Client: The target is an OB-fold nucleic acid binding protein of the tRNA/helicase type, from Methanococcus maripaludis. The site spans strands, nearby loops and a little helix.

Target sequence: MYNLQKIGEIDQSLIENKIAIIGTVIGLENDENYDKLEIEDASGKIIISKDKSVKLTTGSRILAFGTLKITPKGLIIFSEAIVDISESSPKLLGKFMEKIKNYEI

Starting antibody Fv: VH: EVQLVESGGGLVQPGGSLRLSCAASGFTADFSFMHWVRQAPGKGLEWVAYINLASGSTSYADSVKGRFTISADTSKNTAYLQMNSLRAEDTAVYYCARFDVNFNNPYNDDDVILSYYWGQGTLVTVSS VL: DIQMTQSPSSLSASVGDRVTITCRASQSIYDELAWYQQKPGKAPKLLIYSADYLQSGVPSRFSGSRSGTDFTLTISSLQPEDFATYYCQQEFGATRTFGQGTKVEIK

Predicted complex (target, then binder):
Amino acid sequence: MYNLQKIGEIDQSLIENKIAIIGTVIGLENDENYDKLEIEDASGKIIISKDKSVKLTTGSRILAFGTLKITPKGLIIFSEAIVDISESSPKLLGKFMEKIKNYEI
Amino acid sequence: EVQLVESGGGLVQPGGSLRLSCAASGFTADFSFMHWVRQAPGKGLEWVAYINLASGSTSYADSVKGRFTISADTSKNTAYLQMNSLRAEDTAVYYCARFDVNFNNPYNDDDVILSYYWGQGTLVTVSS
Amino acid sequence: DIQMTQSPSSLSASVGDRVTITCRASQSIYDELAWYQQKPGKAPKLLIYSADYLQSGVPSRFSGSRSGTDFTLTISSLQPEDFATYYCQQEFGATRTFGQGTKVEIK
Repeated sequence: MYNLQKIGEIDQSLIENKIAIIGTVIGLENDENYDKLEIEDASGKIIISKDKSVKLTTGSRILAFGTLKITPKGLIIFSEAIVDISESSPKLLGKFMEKIKNYEI
Repeated sequence: EVQLVESGGGLVQPGGSLRLSCAASGFTADFSFMHWVRQAPGKGLEWVAYINLASGSTSYADSVKGRFTISADTSKNTAYLQMNSLRAEDTAVYYCARFDVNFNNPYNDDDVILSYYWGQGTLVTVSS
Repeated sequence: DIQMTQSPSSLSASVGDRVTITCRASQSIYDELAWYQQKPGKAPKLLIYSADYLQSGVPSRFSGSRSGTDFTLTISSLQPEDFATYYCQQEFGATRTFGQGTKVEIK
């Protein structure tokens, strides 16, 4: 269902696909209806819209699940789930990512 | 002067098959999706399927999944809808629609023009 | 599937009236909603995309707005050419879903 992507590999061909990313919050923009996050990994940056109930700060490391959309403001991931992984071990994260891949079929 | 022209509609028996075509001309978009949308007589609009022209990825409404196949031949600028195992409830005018994405600035992909175009429709009648 | 509940199903109005049509989504769809106008025997025409972006060539009397999962199309001063059926469509899900439509008729 969700495919893990490096942010720099995300382009127009993935519009409407369910994707997952891992990255660091480098920017926040609050809005009346939902918030926007700028997320960075080694390969690039992307904007994620999130529900206001999700609390994050700049510097948080996250695993995000969503759908890639094209808007008048460009490519955006509309999040369906966000996990703060700032304190997660690499082993636990690896096991979690294996479970996500098992749901792709 | 962009244009979408559907063809291939007609009368078909239940259980039969039909292939619709949507010929596109005059489009210059950076990126596009093709959609099929149908409207039963006297009823509202129902989305049927799309295809991402860059990747070939598709999506279908539950009502047609497993029976209908959307495809495209980019060398002919044409999308298709293969309709199999047709039922009376598939009777409708079938529209193709094109969703175009253009980047205003080649150096900045946060400034996007989105455009939607529709064909005139082709009638499919499924009747004994 | 994401359900779109559109209301009213029909309304009667006079030229110059302010007309409001609403759609409610069964879940959050962010701003991923379009409004279409359709006249008998014609293809739908896009009016509004991304909840409140006016399509090129559409008169400024048309506007869209969102509050949570409630979306509104407003025609500030109805004109004779605006008598038509209006549909919302969600564009967030893996599939697309139209509302049932609202027929705007001459009073």

Consultant: Every structure and binding effect here is computed, not measured. HC and LC mark the binder's heavy and light chains, each numbered sequentially. Initially, HC covers target Q12, S13, I15, E16 and I70, LC meets target Y34, K69 and F78, and both surround target P72.

Client: What's the likely effect of HC N52Y with HC F103Q?

Consultant: Likely a gain in binding, so this becomes the working design. HC N52 hydrogen-bonds to the target's S13 backbone; tyrosine bonds to the Q12 backbone instead and lies against S13 and I15. HC Q103 adds a hydrogen bond to target Q12, where phenylalanine has no lasting contact. Either substitution could be responsible.

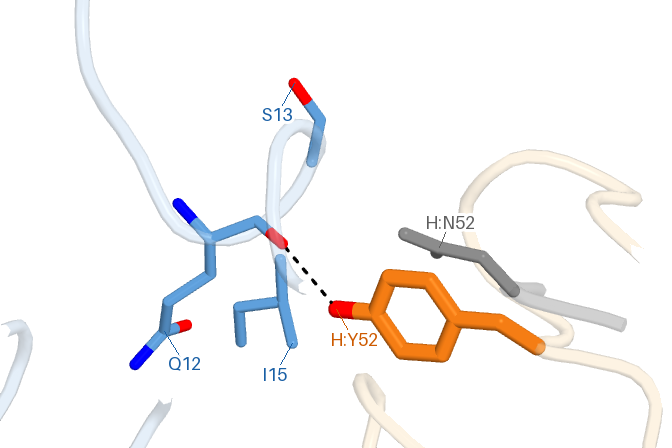
HC N52Y beside target Q12, S13 and I15, with the old side chain gray, the new one orange and target residues blue. In every panel, a dashed line is a polar contact in that particular model; only those that persist from model to model count as bonds in the text.

Client: Give a verdict on HC D110Y, LC D31R and LC Y53L: tighter, looser or the same?

Consultant: Predicted to be far looser, so they are dropped. In the working design, LC D31 hydrogen-bonds to target Y34, LC Y53 rests on target P72, and HC D110 grazes the surface. The variant cannot be placed reliably, leaving the cause unclear.

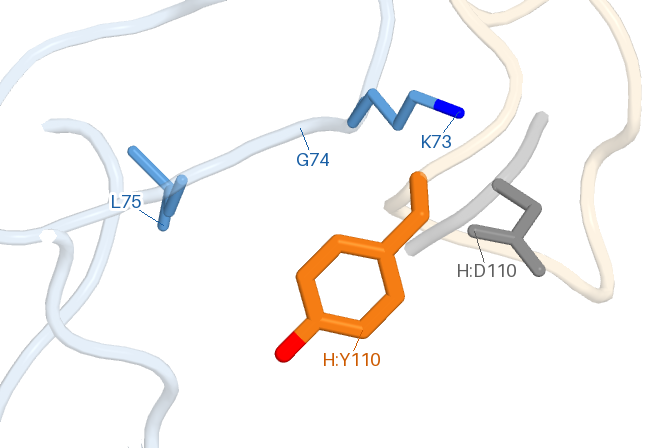
HC D110Y with target K73, G74 and L75.

Client: How do HC F31Y and LC E32S affect binding strength?

Consultant: Predicted strength is about unchanged, and neither is kept. Either ring at HC 31 meets target Q12, while the short serine nearly loses target F78.

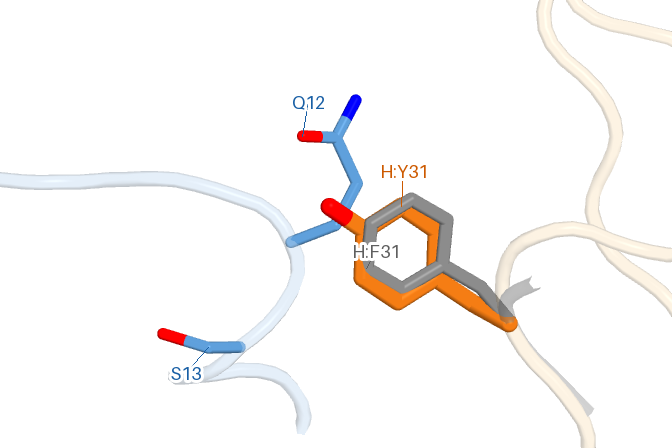
HC F31Y with target Q12 and S13.

Client: If the binder carried LC F92D, would binding get stronger?

Consultant: No, it is expected to weaken, so phenylalanine stays. The backbone hydrogen bond to target K69 survives, but contact with target F78 goes. Losing the ring probably hurts, as may placing an acid near target E80.

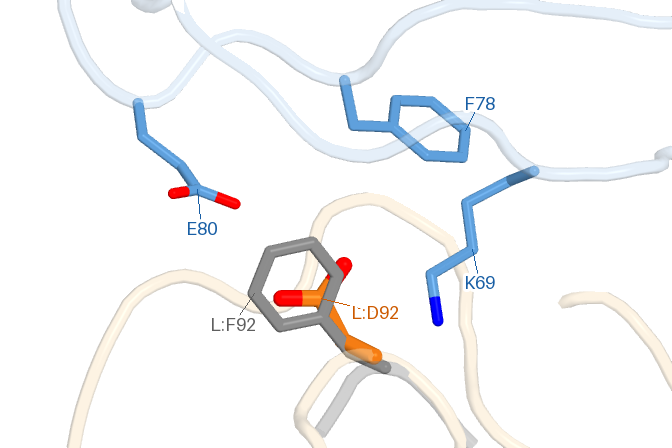
LC F92D with target K69, F78 and E80.

Client: Briefly: HC F31L, Q103F and D109L, and binding?

Consultant: No real predicted effect; the working design stands. HC L31 still meets target Q12. HC 103 loses its hydrogen bond to target Q12, and HC 109 its backbone bond to target G74. A backbone bond from HC V112 to target P72 may compensate.

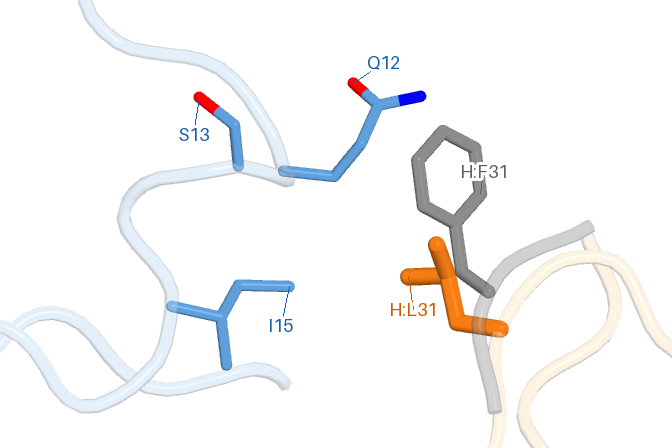
HC F31L with target Q12, S13 and I15.

Client: What's the likely effect of LC E32S alone?

Consultant: Likely no real change, and it isn't adopted. Glutamate leans on target F78 whereas serine only brushes it, suggesting that contact contributes little.

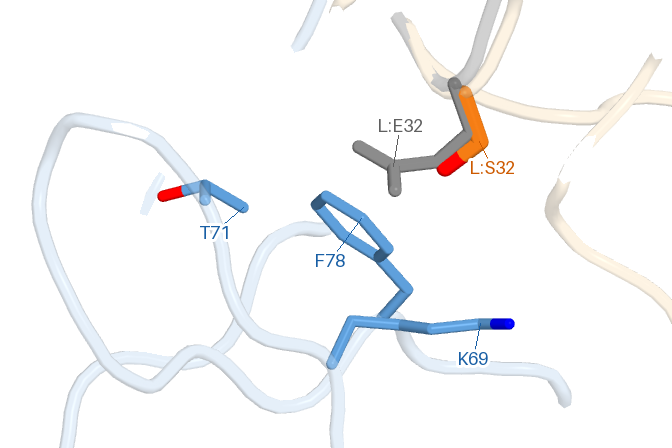
LC E32S with target K69, T71 and F78.

Client: Tighter, looser or the same with HC D110E and V112T?

Consultant: About the same in the prediction, so neither carries forward. Either acid merely skims target P72 and K73, and threonine, shaped much like valine, preserves contact with target I70.

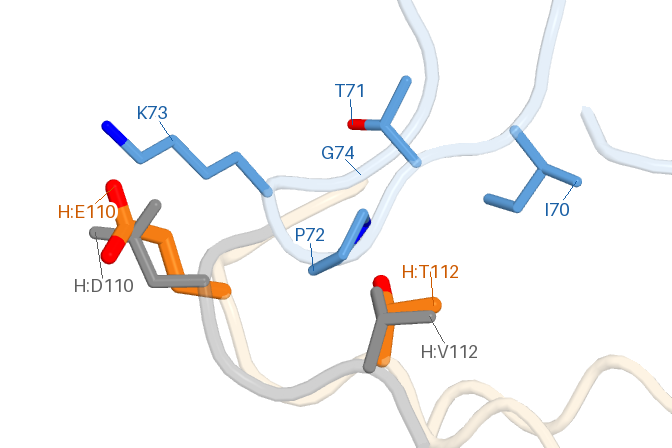
HC V112T and D110E with target I70, P72 and K73.

Client: What does HC F31I do to binding strength?

Consultant: Predicted strength is essentially unaffected, so phenylalanine remains. Isoleucine touches target I15 as well as Q12, but HC Y52 leaves target S13 and HC V112 leaves target I70, perhaps cancelling the gain.

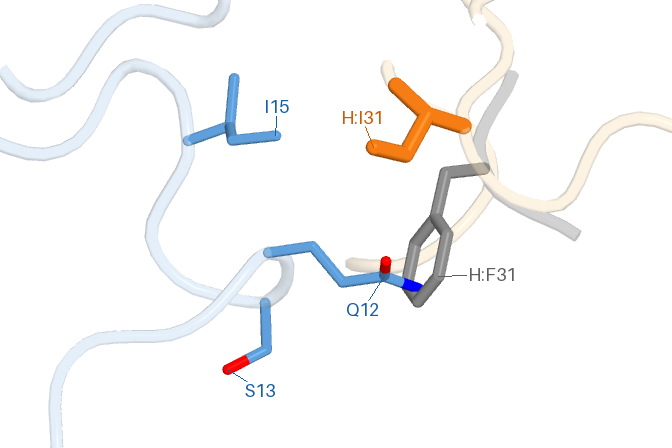
HC F31I with target Q12, S13 and I15.

Client: Would HC D110L and L114V strengthen binding?

Consultant: No, it is predicted to weaken, and both are discarded. Unlike the aspartate, HC L110 reaches target I10, I46 and L75, adding a backbone bond to L75. But shortening HC 114 gives up target T71 and P72, and HC F99 and V112 leave target I70. Those losses apparently outweigh the new hydrophobic patch.

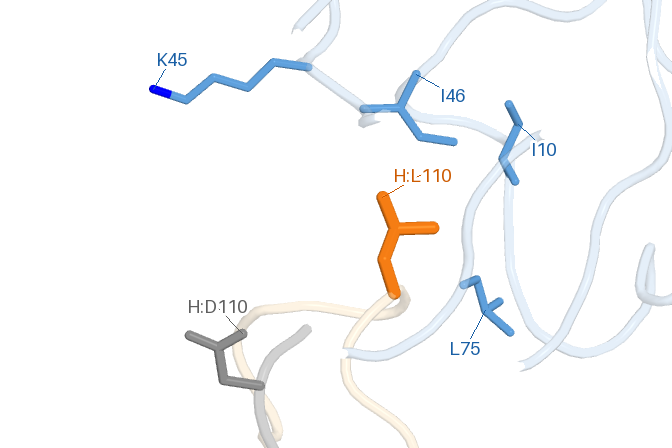
HC D110L with target I10, I46 and L75, the old binder laid onto the new pose.

Client: Briefly: HC Y107N, HC V112L and LC F92Y?

Consultant: They improve predicted binding, and this becomes the working design. The longer HC L112 extends from target I70 to P72 and G74, with a backbone bond to P72. LC Y92 keeps its ring against target F78 and adds a hydrogen bond to target E80. HC 107 has no stable contact either way. The individual contributions aren't separated.

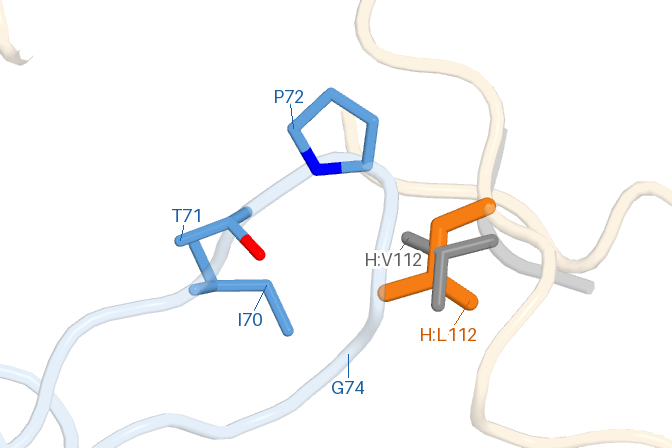
HC V112L with target I70, P72 and G74.

Client: What's the likely effect of LC E91D with LC Y92V?

Consultant: Likely a large loss in binding, so they are dropped. Both backbones still bond to target K69, and valine touches target F78, but the hydrogen bond to target E80 disappears. Valine may replace a ring poorly, though the shorter acid could also matter.

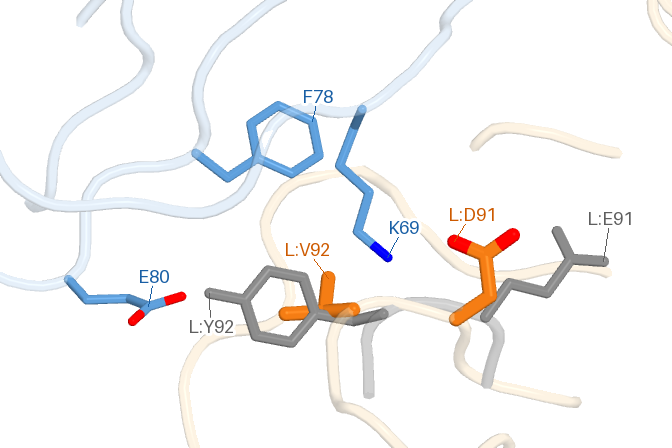
LC Y92V and E91D with target K69, F78 and E80.

Client: Your verdict on HC F33W, HC Y52N and LC Y92F?

Consultant: Much looser in the prediction; none is kept. HC W33 holds target I15 but loses E16. HC N52 gives up the bond to the target's Q12 backbone and hardly reaches I15. LC F92 touches target E80 but has no hydroxyl to bond with it. Any of these could contribute.

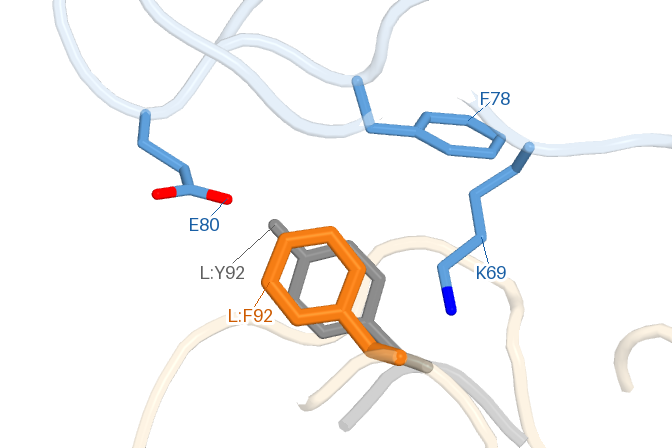
LC Y92F with target K69, F78 and E80.

Client: What is the impact of LC E32K?

Consultant: Computed binding strength falls sharply, so glutamate stays. Lysine still lies against target F78, but LC Y49 and S50 lose target P72, and HC L112 loses target G74. Since serine is tolerated in the earlier design, the trouble is probably the added positive charge near target K69, or lysine's length.

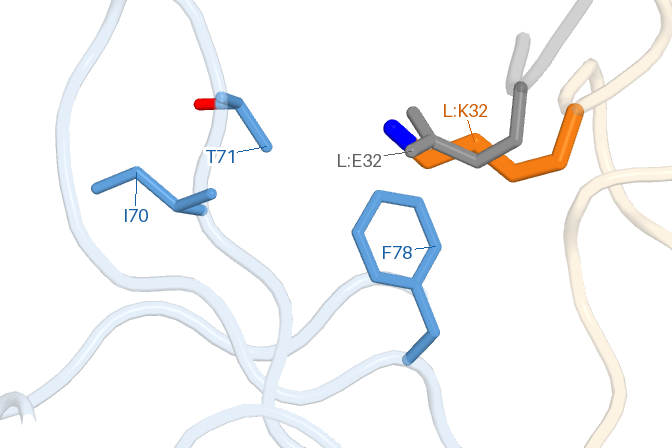
LC E32K with target I70, T71 and F78.

Client: Would LC Y49K make binding stronger?

Consultant: No, it is expected to weaken, and is set aside. This framework tyrosine rests on target P72, which lysine scarcely reaches, and HC L112 also lets go of target P72 and G74. A flat aromatic face plausibly supports proline better than a flexible, charged chain.

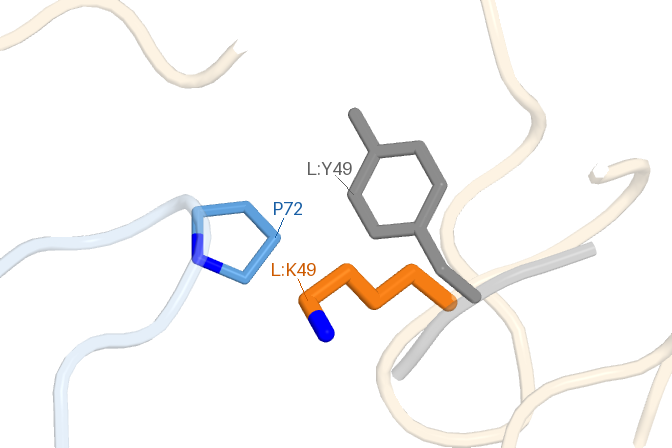
LC Y49K with target P72.

Client: Briefly: HC F31I on the current working design?

Consultant: It improves predicted binding and joins the working design. Phenylalanine meets only target Q12, whereas isoleucine now adds I15 and I70, a natural fit for a branched hydrophobic side chain. HC D111 also settles against target P72. The same substitution is neutral earlier, so its value seems to depend on the surrounding residues.

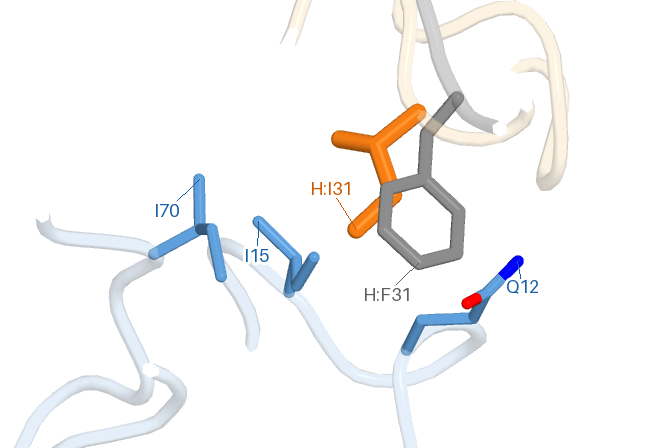
HC F31I with target Q12, I15 and I70.

Client: What's the likely effect of HC L114G with LC Y53M?

Consultant: Likely a large loss, so both are rejected. Leucine and tyrosine each touch target P72, and neither replacement holds any lasting contact. HC F99 also slips off target I70, and HC D111 off P72 and K73. Opening the enclosure around the proline is the probable cause.

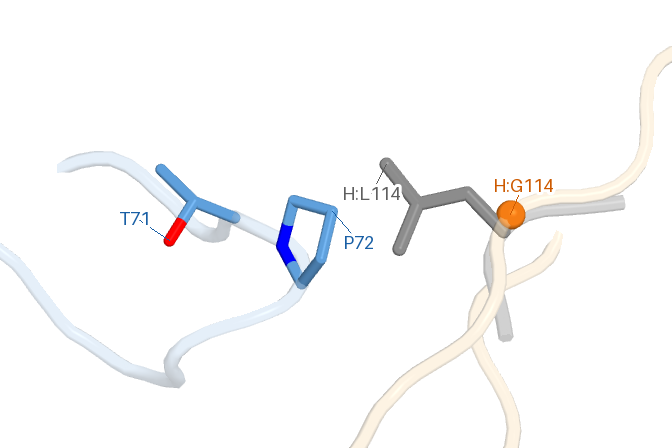
HC L114G with target T71 and P72.

Client: Tighter, looser or the same with HC F33K?

Consultant: Far looser, as modelled, so phenylalanine is retained. Its ring covers target I15 and E16, while lysine finds no stable partner despite the nearby acid. HC Y52 also loses its bond to target Q12. This spot appears to need nonpolar cover more than an opposite charge.

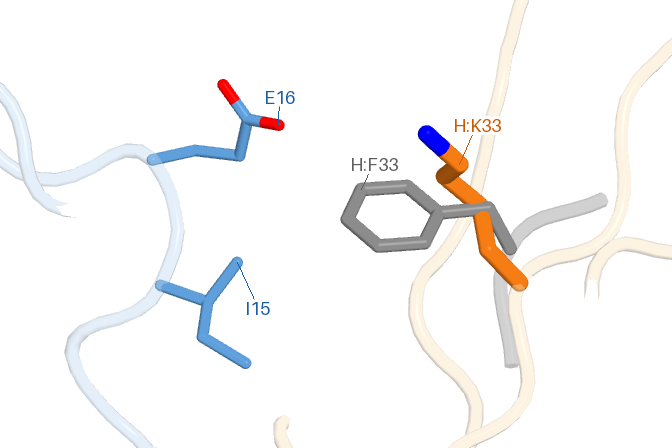
HC F33K with target I15 and E16.

Client: How do HC Y50G and D111N affect binding strength?

Consultant: Predicted strength decreases, and the working design stands. Glycine removes the ring that lies on target E16. Asparagine trades the aspartate's salt bridge with target K73 for a hydrogen bond and no longer sits against P72. Either loss could explain it.

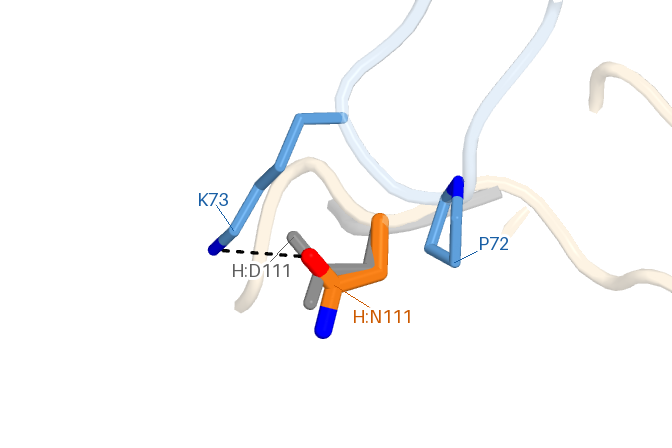
HC D111N with target P72 and K73.

Client: Which design is best overall?

Consultant: The one carrying HC F31I, N52Y, F103Q, Y107N and V112L with LC F92Y. It is predicted to bind far better than the start, with a confidently modelled interface.

Final design: VH: EVQLVESGGGLVQPGGSLRLSCAASGFTADISFMHWVRQAPGKGLEWVAYIYLASGSTSYADSVKGRFTISADTSKNTAYLQMNSLRAEDTAVYYCARFDVNQNNPNNDDDLILSYYWGQGTLVTVSS VL: DIQMTQSPSSLSASVGDRVTITCRASQSIYDELAWYQQKPGKAPKLLIYSADYLQSGVPSRFSGSRSGTDFTLTISSLQPEDFATYYCQQEYGATRTFGQGTKVEIK

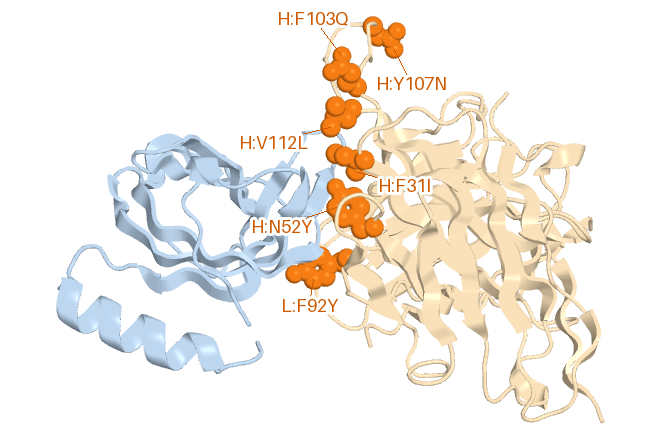
The whole final complex, target pale blue and binder pale orange, with side chains that differ from the start as orange spheres.

Client: So what does this target want from a binder?

Consultant: The predictions favor hydrophobic cover over target I15 and I70, from HC I31, F33, F99 and V101, with HC Y52 offering both a ring and a hydrogen bond to the target's Q12 backbone. They favor enclosing target P72 with leucines at HC 112 and 114 and tyrosines at LC 49 and 53, and meeting target F78 with aromatic rings at LC 92 and at LC 30, which is never varied. Around these, HC D111 pairs with target K73, LC D31 bonds to target Y34, and HC Y50 and LC R96 meet target E16.

They disfavor lysine at HC 33, LC 32 or LC 49, aspartate at LC 92, and variants that shrink the side chains around target P72, even when new contacts form elsewhere.